# An antibody Fv against the helical face of Dps

A tyrosine, offering both an aromatic face and a hydroxyl, stands out on the helical surface of Dps, a DNA-binding ferritin-like protein that protects against oxidative damage. The same surface carries acidic, polar and hydrophobic side chains.

Target sequence: MIEDLVSRVFAMRNAAHLAHWSTKSYAEHKALGKFYDELIDKIDSIIEAYQGWFGLIGEVRMIVMSKKDIAEAIRTDLTWMGANRDKICKKNTMMENLIDDLMQLYSTTHYKLVNLK

Starting Fv: VH: DVQLQESGPSLVKPSQTLSLTCSVTGDSFTSRRWSWIRKFPGNRLEYMGYVDDKGDTDYNPSLKSRISITRDTSKNQYYLDLNSVTTEDTATYYCANGLGKYWGQGTLVTVSA VL: DIVLTQSPATLSVTPGNSVSLSCRASQSIIFAYHWYQQKSHESPRLLIKFVSMRASGIPSRFSGSGSGTDFTLSINSVETEDFGMYFCQQSDDDPPTFGGGTKLEIK

The two are predicted to dock like this:
Amino acid sequence: MIEDLVSRVFAMRNAAHLAHWSTKSYAEHKALGKFYDELIDKIDSIIEAYQGWFGLIGEVRMIVMSKKDIAEAIRTDLTWMGANRDKICKKNTMMENLIDDLMQLYSTTHYKLVNLK
Amino acid sequence: DVQLQESGPSLVKPSQTLSLTCSVTGDSFTSRRWSWIRKFPGNRLEYMGYVDDKGDTDYNPSLKSRISITRDTSKNQYYLDLNSVTTEDTATYYCANGLGKYWGQGTLVTVSA
Amino acid sequence: DIVLTQSPATLSVTPGNSVSLSCRASQSIIFAYHWYQQKSHESPRLLIKFVSMRASGIPSRFSGSGSGTDFTLSINSVETEDFGMYFCQQSDDDPPTFGGGTKLEIK
Repeated sequence: MIEDLVSRVFAMRNAAHLAHWSTKSYAEHKALGKFYDELIDKIDSIIEAYQGWFGLIGEVRMIVMSKKDIAEAIRTDLTWMGANRDKICKKNTMMENLIDDLMQLYSTTHYKLVNLK
Repeated sequence: DVQLQESGPSLVKPSQTLSLTCSVTGDSFTSRRWSWIRKFPGNRLEYMGYVDDKGDTDYNPSLKSRISITRDTSKNQYYLDLNSVTTEDTATYYCANGLGKYWGQGTLVTVSA
Repeated sequence: DIVLTQSPATLSVTPGNSVSLSCRASQSIIFAYHWYQQKSHESPRLLIKFVSMRASGIPSRFSGSGSGTDFTLSINSVETEDFGMYFCQQSDDDPPTFGGGTKLEIK
């Protein structure tokens, strides 16, 4: 389960970076820039904590996100994280705090992208 | 688990700077947002802002000209400075972390002449 | 800023009965919506995060629901320890904002 999270986060980071380059909205440009930068730091902290508690993660499959709408992509993965939170965290309080922090980033970023006018 | 404790003066005069310290003990991996929240008389809560692990801050726009939140990772402390206070800044001040999971006990700060 | 309006301001209930507390947002919120309890002389206590996820150690009689602008905290079979203030919070839009609170008191 943790390996699937990593796969999704790496795909999302790349998709957000590409959307950051292609947008003509200054507000969207800033929101996506902050988003993909913070993603890498957050996933690194999550995996370091996971490996400290549970040992090395397995093979991570690199996936390509083919979503056309970055806000919809963020929403989709936020829903997936909510549904799988307990499986990812394994009842570990530190993991729960870190995953909740990641979900907060997705939620705030989604809000900004949808409500920019 | 994480424990938070506010400290600082309970009385501040108008126009002075209110300075508070939050001392953090326990697991340092719990959250990257080190926040201040205050509760006014009448039960109104206001999110004041945060400082994160990288030293980046995000402040409530209503306070952005007067507020500074800083941290000292070697002491596991973070700080609130609120400049040019008035009696309207009288409130109970809380430090908080973990997206609202952890709160200090709160400290009442009264601003009066 | 997103304004959160809580209703009712005060809710009187006999222990054992169930209640629902309402929070309405001035703009749609999709996920980062939370509920806190605060008893006299205590710090706020996180009850529900992300609309419907109970925080660790929170009894199952507490549940959250809602979407868009309308959110509800439900307490089944209120116990005497549940009396106090309840606040909703959003953290989708910066700055995070809180509702004005609902006081839950014994009838």

HC and LC mark the binder's heavy and light chains, each numbered sequentially; residues without a chain label belong to the target. Every structure and binding outcome here is computed rather than measured.

## Trial 1

Binding-wise, the LC Q27V, LC D93M variant is predicted to be severely impaired. Beforehand, LC Gln27 hydrogen-bonds to target Tyr111 and LC Asp93 rests against it. The variant yields no reliable complex, so disruption around the tyrosine is only an inference.

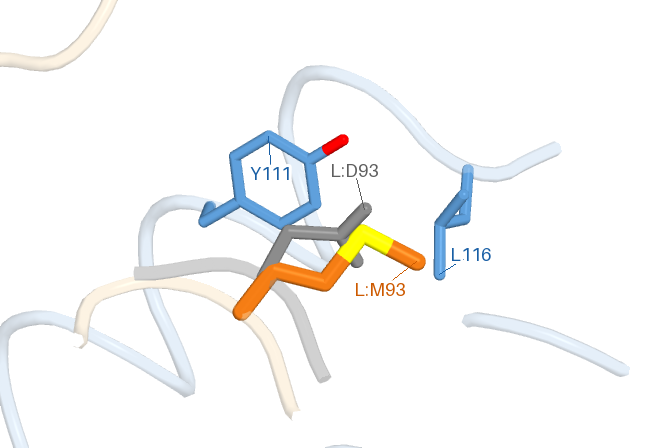
LC D93M beside target Tyr111 and Leu116, with the old side chain gray, the new one orange and target residues blue. Only one of the repeated predictions is pictured each time, with dashes for its possible hydrogen bonds; only those that persist from model to model count as bonds in the text.

## Trial 2

As a result of HC F29L, HC Y102T and LC D93N, predicted affinity decreases sharply. HC Phe29 originally touches Met94, HC Tyr102 hydrogen-bonds to Asn97, and LC Asp93 meets Tyr111. The smaller HC side chains may fall short of their partners, but the variant cannot be placed with confidence.

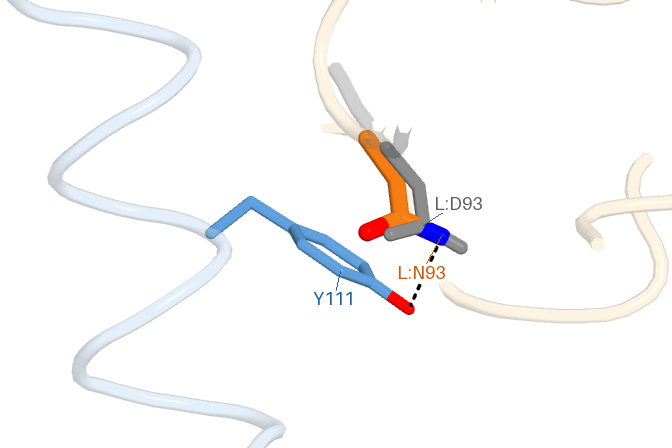
LC D93N beside target Tyr111.

## Trial 3

The combination of HC Y50R, HC Y102K and LC S28L greatly weakens computed affinity. HC Tyr50 and LC Ser28 only graze the target, whereas HC Tyr102 bonds to Asn97. Losing that bond is a plausible cost, though no dependable model shows it.

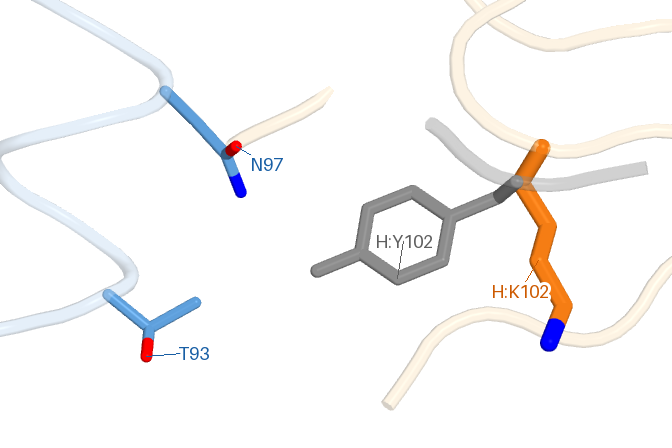
HC Y102K near target Thr93 and Asn97.

## Trial 4

Following HC S28L and LC D92E, predicted affinity increases over the starting design. HC position 28 makes no steady contact in either form. LC Glu92 lies against Ser107 and Tyr111, but the hydrogen bonds to Ser107 from LC Asp92 and the LC Ala32 backbone disappear. The contacts do not explain the gain. Both mutations are carried forward.

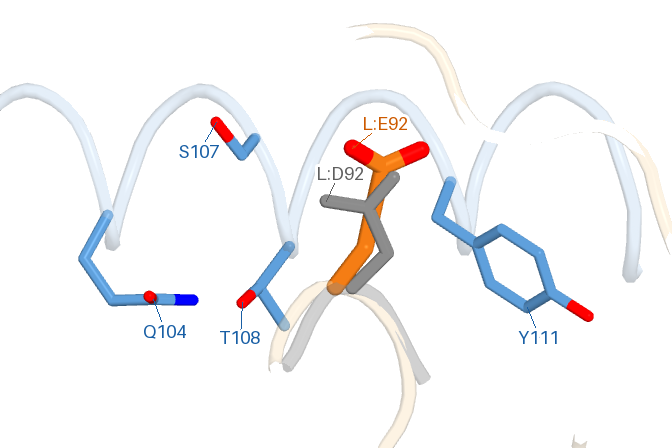
LC D92E among target Gln104, Ser107, Thr108 and Tyr111.

## Trial 5

With HC D27V, HC K101P and LC D93E, the binder is modelled to hold the target far less firmly. Of the original residues, only LC Asp93 makes substantial contact, with Tyr111. No credible complex emerges; proline might distort the third HC loop, or glutamate might fit poorly beside the tyrosine.

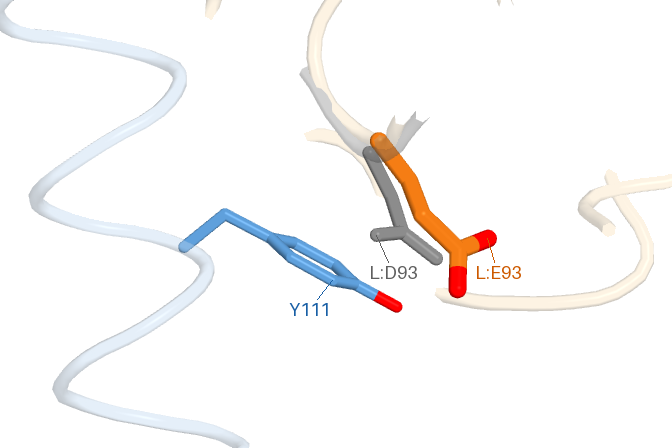
LC D93E next to target Tyr111.

## Trial 6

LC I30T and LC F50M are expected to lower affinity markedly. LC Ile30 leans on Arg75 and His110, and LC Phe50 covers Asp100 and Met103. The new contacts are uncertain, but a more polar side chain and the loss of a flat ring could loosen both patches.

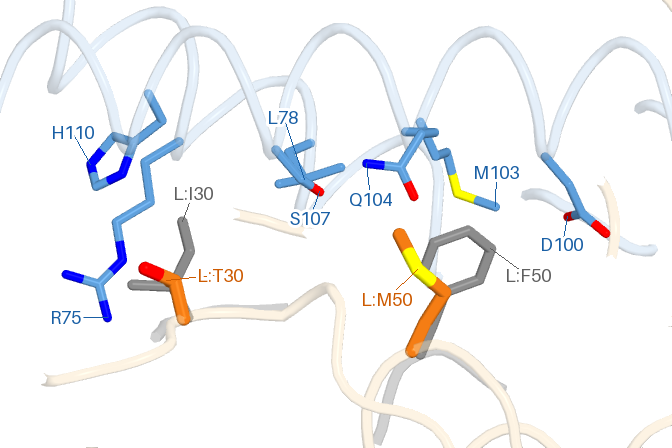
LC I30T and LC F50M, overlaid on the earlier complex, near target Arg75, Asp100, Met103 and His110.

## Trial 7

The HC D27F, HC L99F, LC S28E, LC D93Y variant is badly impaired in predicted binding. HC Leu99 normally fits against Asp100 and Gln104, and LC Asp93 against Tyr111. Aromatic replacements may crowd these spots, although no trustworthy arrangement is found.

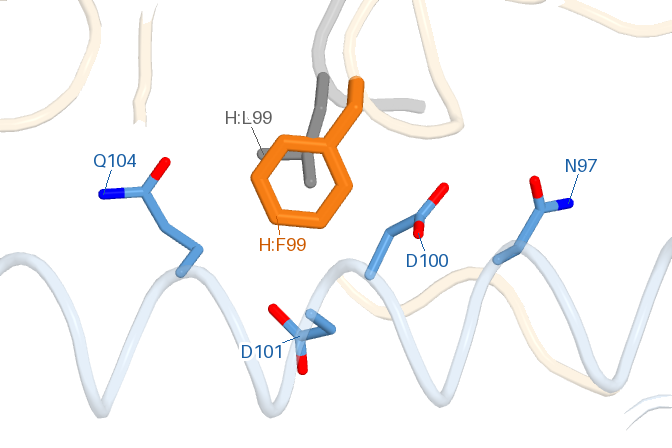
HC L99F among target Asn97, Asp100, Asp101 and Gln104.

## Trial 8

As a result of LC S91L and LC E92H, computed affinity falls steeply. LC Ser91 bonds to Gln104 through both backbone and side chain, while LC Glu92 contacts Ser107 and Tyr111. The variant's position is unresolved, but leucine's lack of a hydroxyl is one likely liability.

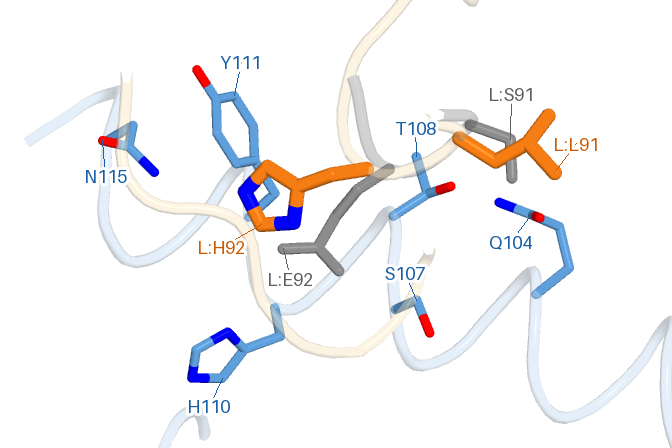
LC S91L and LC E92H, overlaid on the earlier complex, near target Gln104, Ser107 and Tyr111.

## Trial 9

Together, HC F29V, HC T30N and HC K101Y greatly weaken predicted affinity. HC Val29 loses contact with Met94, and HC Asn30 with Asn97. HC Tyr101 gains contact with Asn97 and a hydrogen bond to Asp100, apparently too little to offset the losses in the first HC loop.

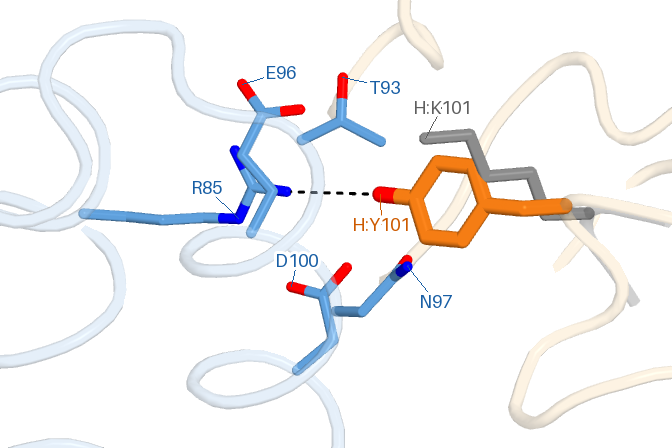
HC K101Y near target Thr93, Asn97 and Asp100.

## Trial 10

Following HC R32K, HC Y102W, LC F31Y and LC K49L, modelled affinity drops far below that of the best design so far. Two salt bridges vanish: HC Arg32 to Asp101 and LC Lys49 to Asp100. The new aromatics still touch the target, HC Lys32 bonds to Ser45, and HC Lys101 pairs with Asp100, though close to the like-charged Arg85. The rearranged charges probably suit this acidic patch less well.

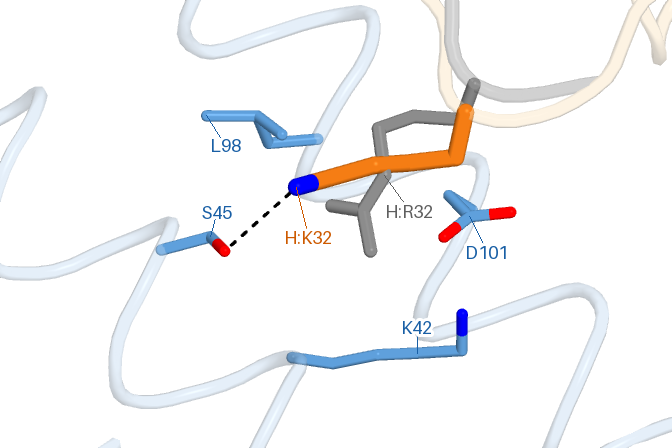
HC R32K among target Lys42, Ser45, Leu98 and Asp101.

## Trial 11

With HC S31I and LC I30L, the binder is predicted to hold the target more firmly. LC Leu30 keeps the contacts with Arg75 and His110, and HC Ile31 merely brushes Asn97. The benefit may be indirect: HC Thr30 now hydrogen-bonds to Asn97 and touches Leu98, while HC Arg32 bonds to Ser45. Both mutations are kept.

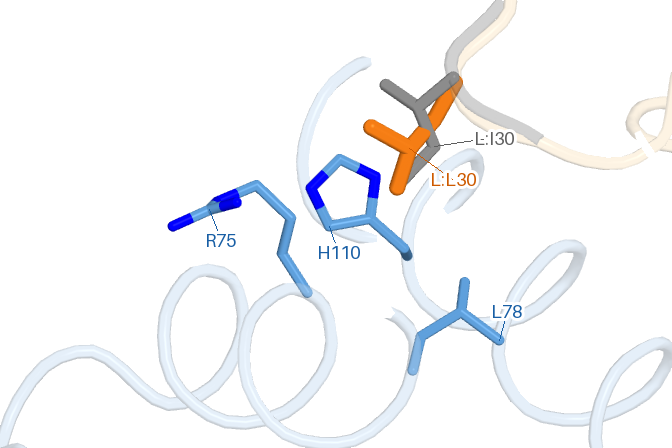
LC I30L beside target Arg75, Leu78 and His110.

## Trial 12

LC A32S, LC K49Y, LC E92Y and LC D93M are expected to lower affinity substantially. The first three add hydrogen bonds to Ser107, Arg85 and His110, respectively, and the methionine stays against Tyr111. However, the Asp100 salt bridge again passes from LC Lys49 to HC Lys101, and contacts elsewhere with Met103, Gln104 and Tyr111 are lost. The added bonds seem to come at the expense of overall fit.

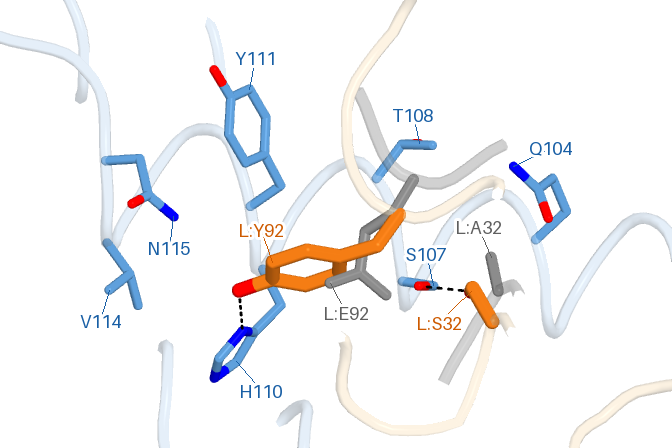
LC E92Y and LC A32S near target Ser107, His110 and Tyr111.

## Trial 13

Binding-wise, the HC R32S, HC D53Y, HC G100L variant is predicted to be improved. HC Ser32 gives up arginine's bond to Ser45 but hydrogen-bonds to Asp101. HC Tyr53 rests on Asp41 and bonds to it, where aspartate made no steady contact. Neutral hydroxyls plausibly suit these carboxylates. HC Phe29 also reaches Ser45 and Leu98, while HC Leu100 finds no lasting partner. All three mutations are retained.

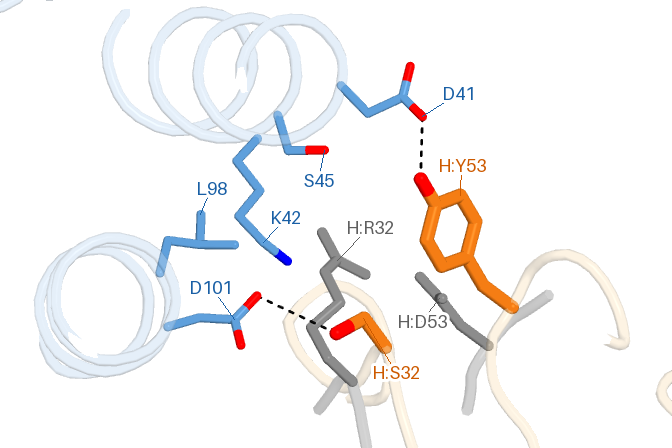
HC R32S and HC D53Y near target Asp41, Ser45 and Asp101.

## Trial 14

As a result of HC T30S, HC D58V, HC K101S and LC F31A, computed affinity increases. HC Ser30 bonds to Asn97 and touches Leu98, without threonine's contact with Met94. HC Ser101 drops lysine's bond to Asn97, and HC position 58 remains unengaged. LC Ala31 trades the ring's contacts with Leu78 and Met103 for a backbone bond to Ser107. Smaller residues may let the loops settle, as HC Asp27 now meets Met94 and HC Lys54 forms a salt bridge with Glu38. All four are carried forward.

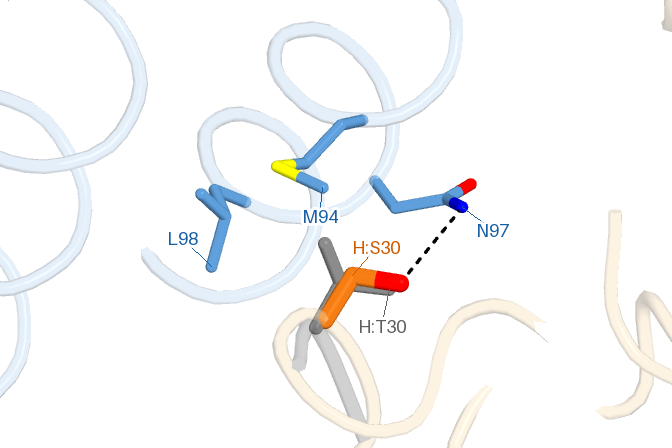
HC T30S beside target Met94, Asn97 and Leu98.

## Trial 15

The pair HC S30L and LC D93N weakens predicted affinity. HC Leu30 loses serine's hold on Asn97 and Leu98, and the HC Lys54 salt bridge breaks. LC Asn93 still meets Tyr111, which suggests, without proving, that the HC mutation costs more.

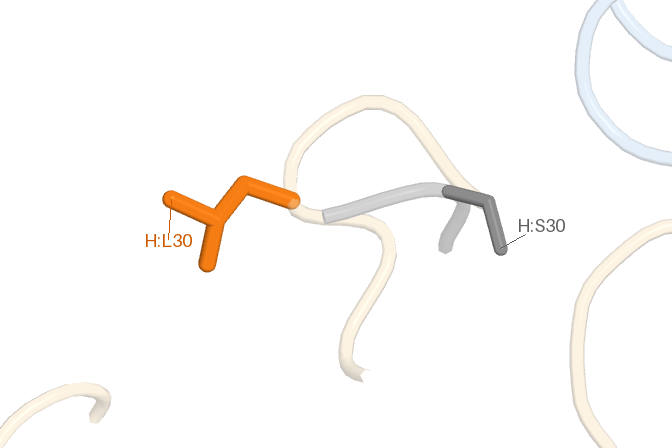
HC S30L, with the old binder overlaid on the new complex and no target residue close enough to draw.

## Trial 16

Following HC D27V and LC E92W, expected affinity decreases sharply relative to the best design so far. HC Asp27 touches Met94, while LC Glu92 by now bonds to Ser107 and, through the backbone, to Thr108. Tryptophan may be too bulky beside Tyr111, but the model is too uncertain to tell.

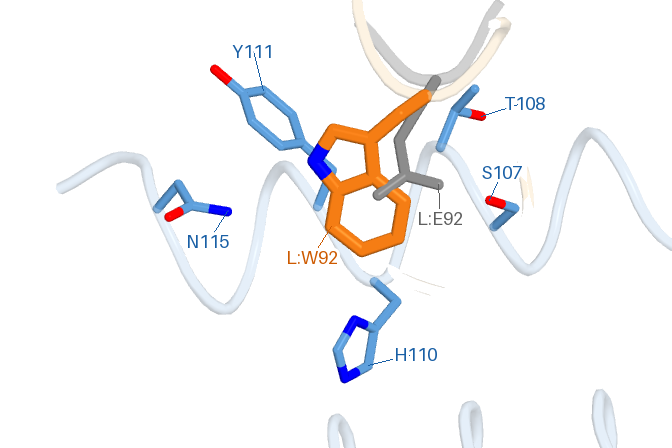
LC E92W among target Ser107, Thr108, His110 and Tyr111.

## Trial 17

With HC F29T, HC S32N and HC R33E, the binder is modelled to hold the target much less firmly. HC Phe29 spans Ser45, Ala49, Met94 and Leu98, whereas threonine scarcely reaches Met94. HC Asn32 preserves the bond to Asp101. Loss of the ring is a likely cause, though HC Glu33, without steady contact, also makes the binder more negative toward an acidic surface.

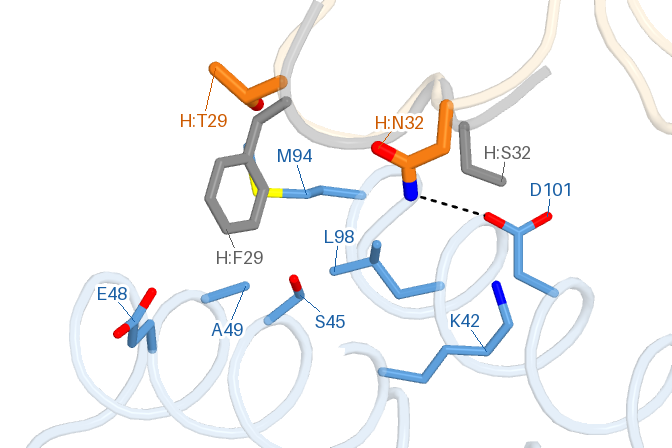
HC F29T and HC S32N near target Ser45, Ala49, Met94, Leu98 and Asp101.

## What this target wants from a binder

The best design is that of trial 14, predicted to bind far better than the start. It carries HC S28L, T30S, S31I, R32S, D53Y, D58V, G100L and K101S, with LC I30L, F31A and D92E.

Final Fv: VH: DVQLQESGPSLVKPSQTLSLTCSVTGDLFSISRWSWIRKFPGNRLEYMGYVDYKGDTVYNPSLKSRISITRDTSKNQYYLDLNSVTTEDTATYYCANGLLSYWGQGTLVTVSA VL: DIVLTQSPATLSVTPGNSVSLSCRASQSILAAYHWYQQKSHESPRLLIKFVSMRASGIPSRFSGSGSGTDFTLSINSVETEDFGMYFCQQSEDDPPTFGGGTKLEIK

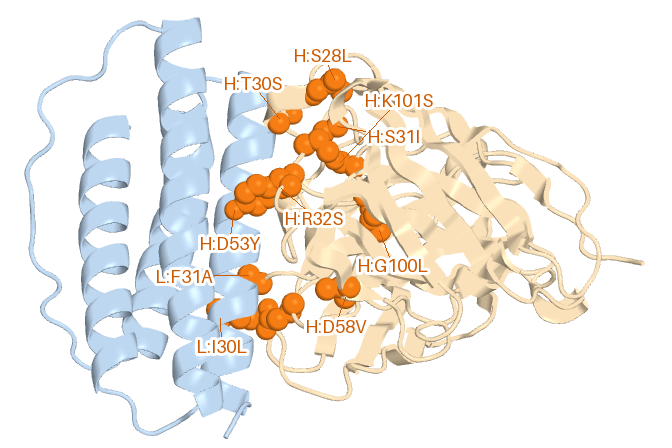
The final complex, with the target pale blue, the binder pale orange and side chains that differ from the start as orange spheres.

Because no mutation is tested alone, the preferences at individual positions are inferences. The predictions favor an aromatic ring at HC 29, over Met94 and Leu98, and small hydroxyl side chains at HC 30 and HC 32 for Asn97 and Asp101. They favor tyrosines at HC 53 and HC 102 for Asp41 and Asn97, and lysines at HC 54 and LC 49 for Glu38 and Asp100.

HC Leu99, LC Leu30 and LC Phe50 supply nonpolar contact. Along the helix from Gln104 to Tyr111, the models prefer small residues at LC 31 and LC 32, whose backbones bond to Ser107, together with polar LC Ser91, LC Glu92 and LC Asp93.

The predictions disfavor shrinking HC Phe29, removing the charge of LC Lys49 or placing rings at LC 92. Every variant that replaces HC Asp27, HC Tyr102 or LC Asp93 also fares worse. Extra hydrogen bonds appear to be a poor trade when they disturb both established packing and charge pairing.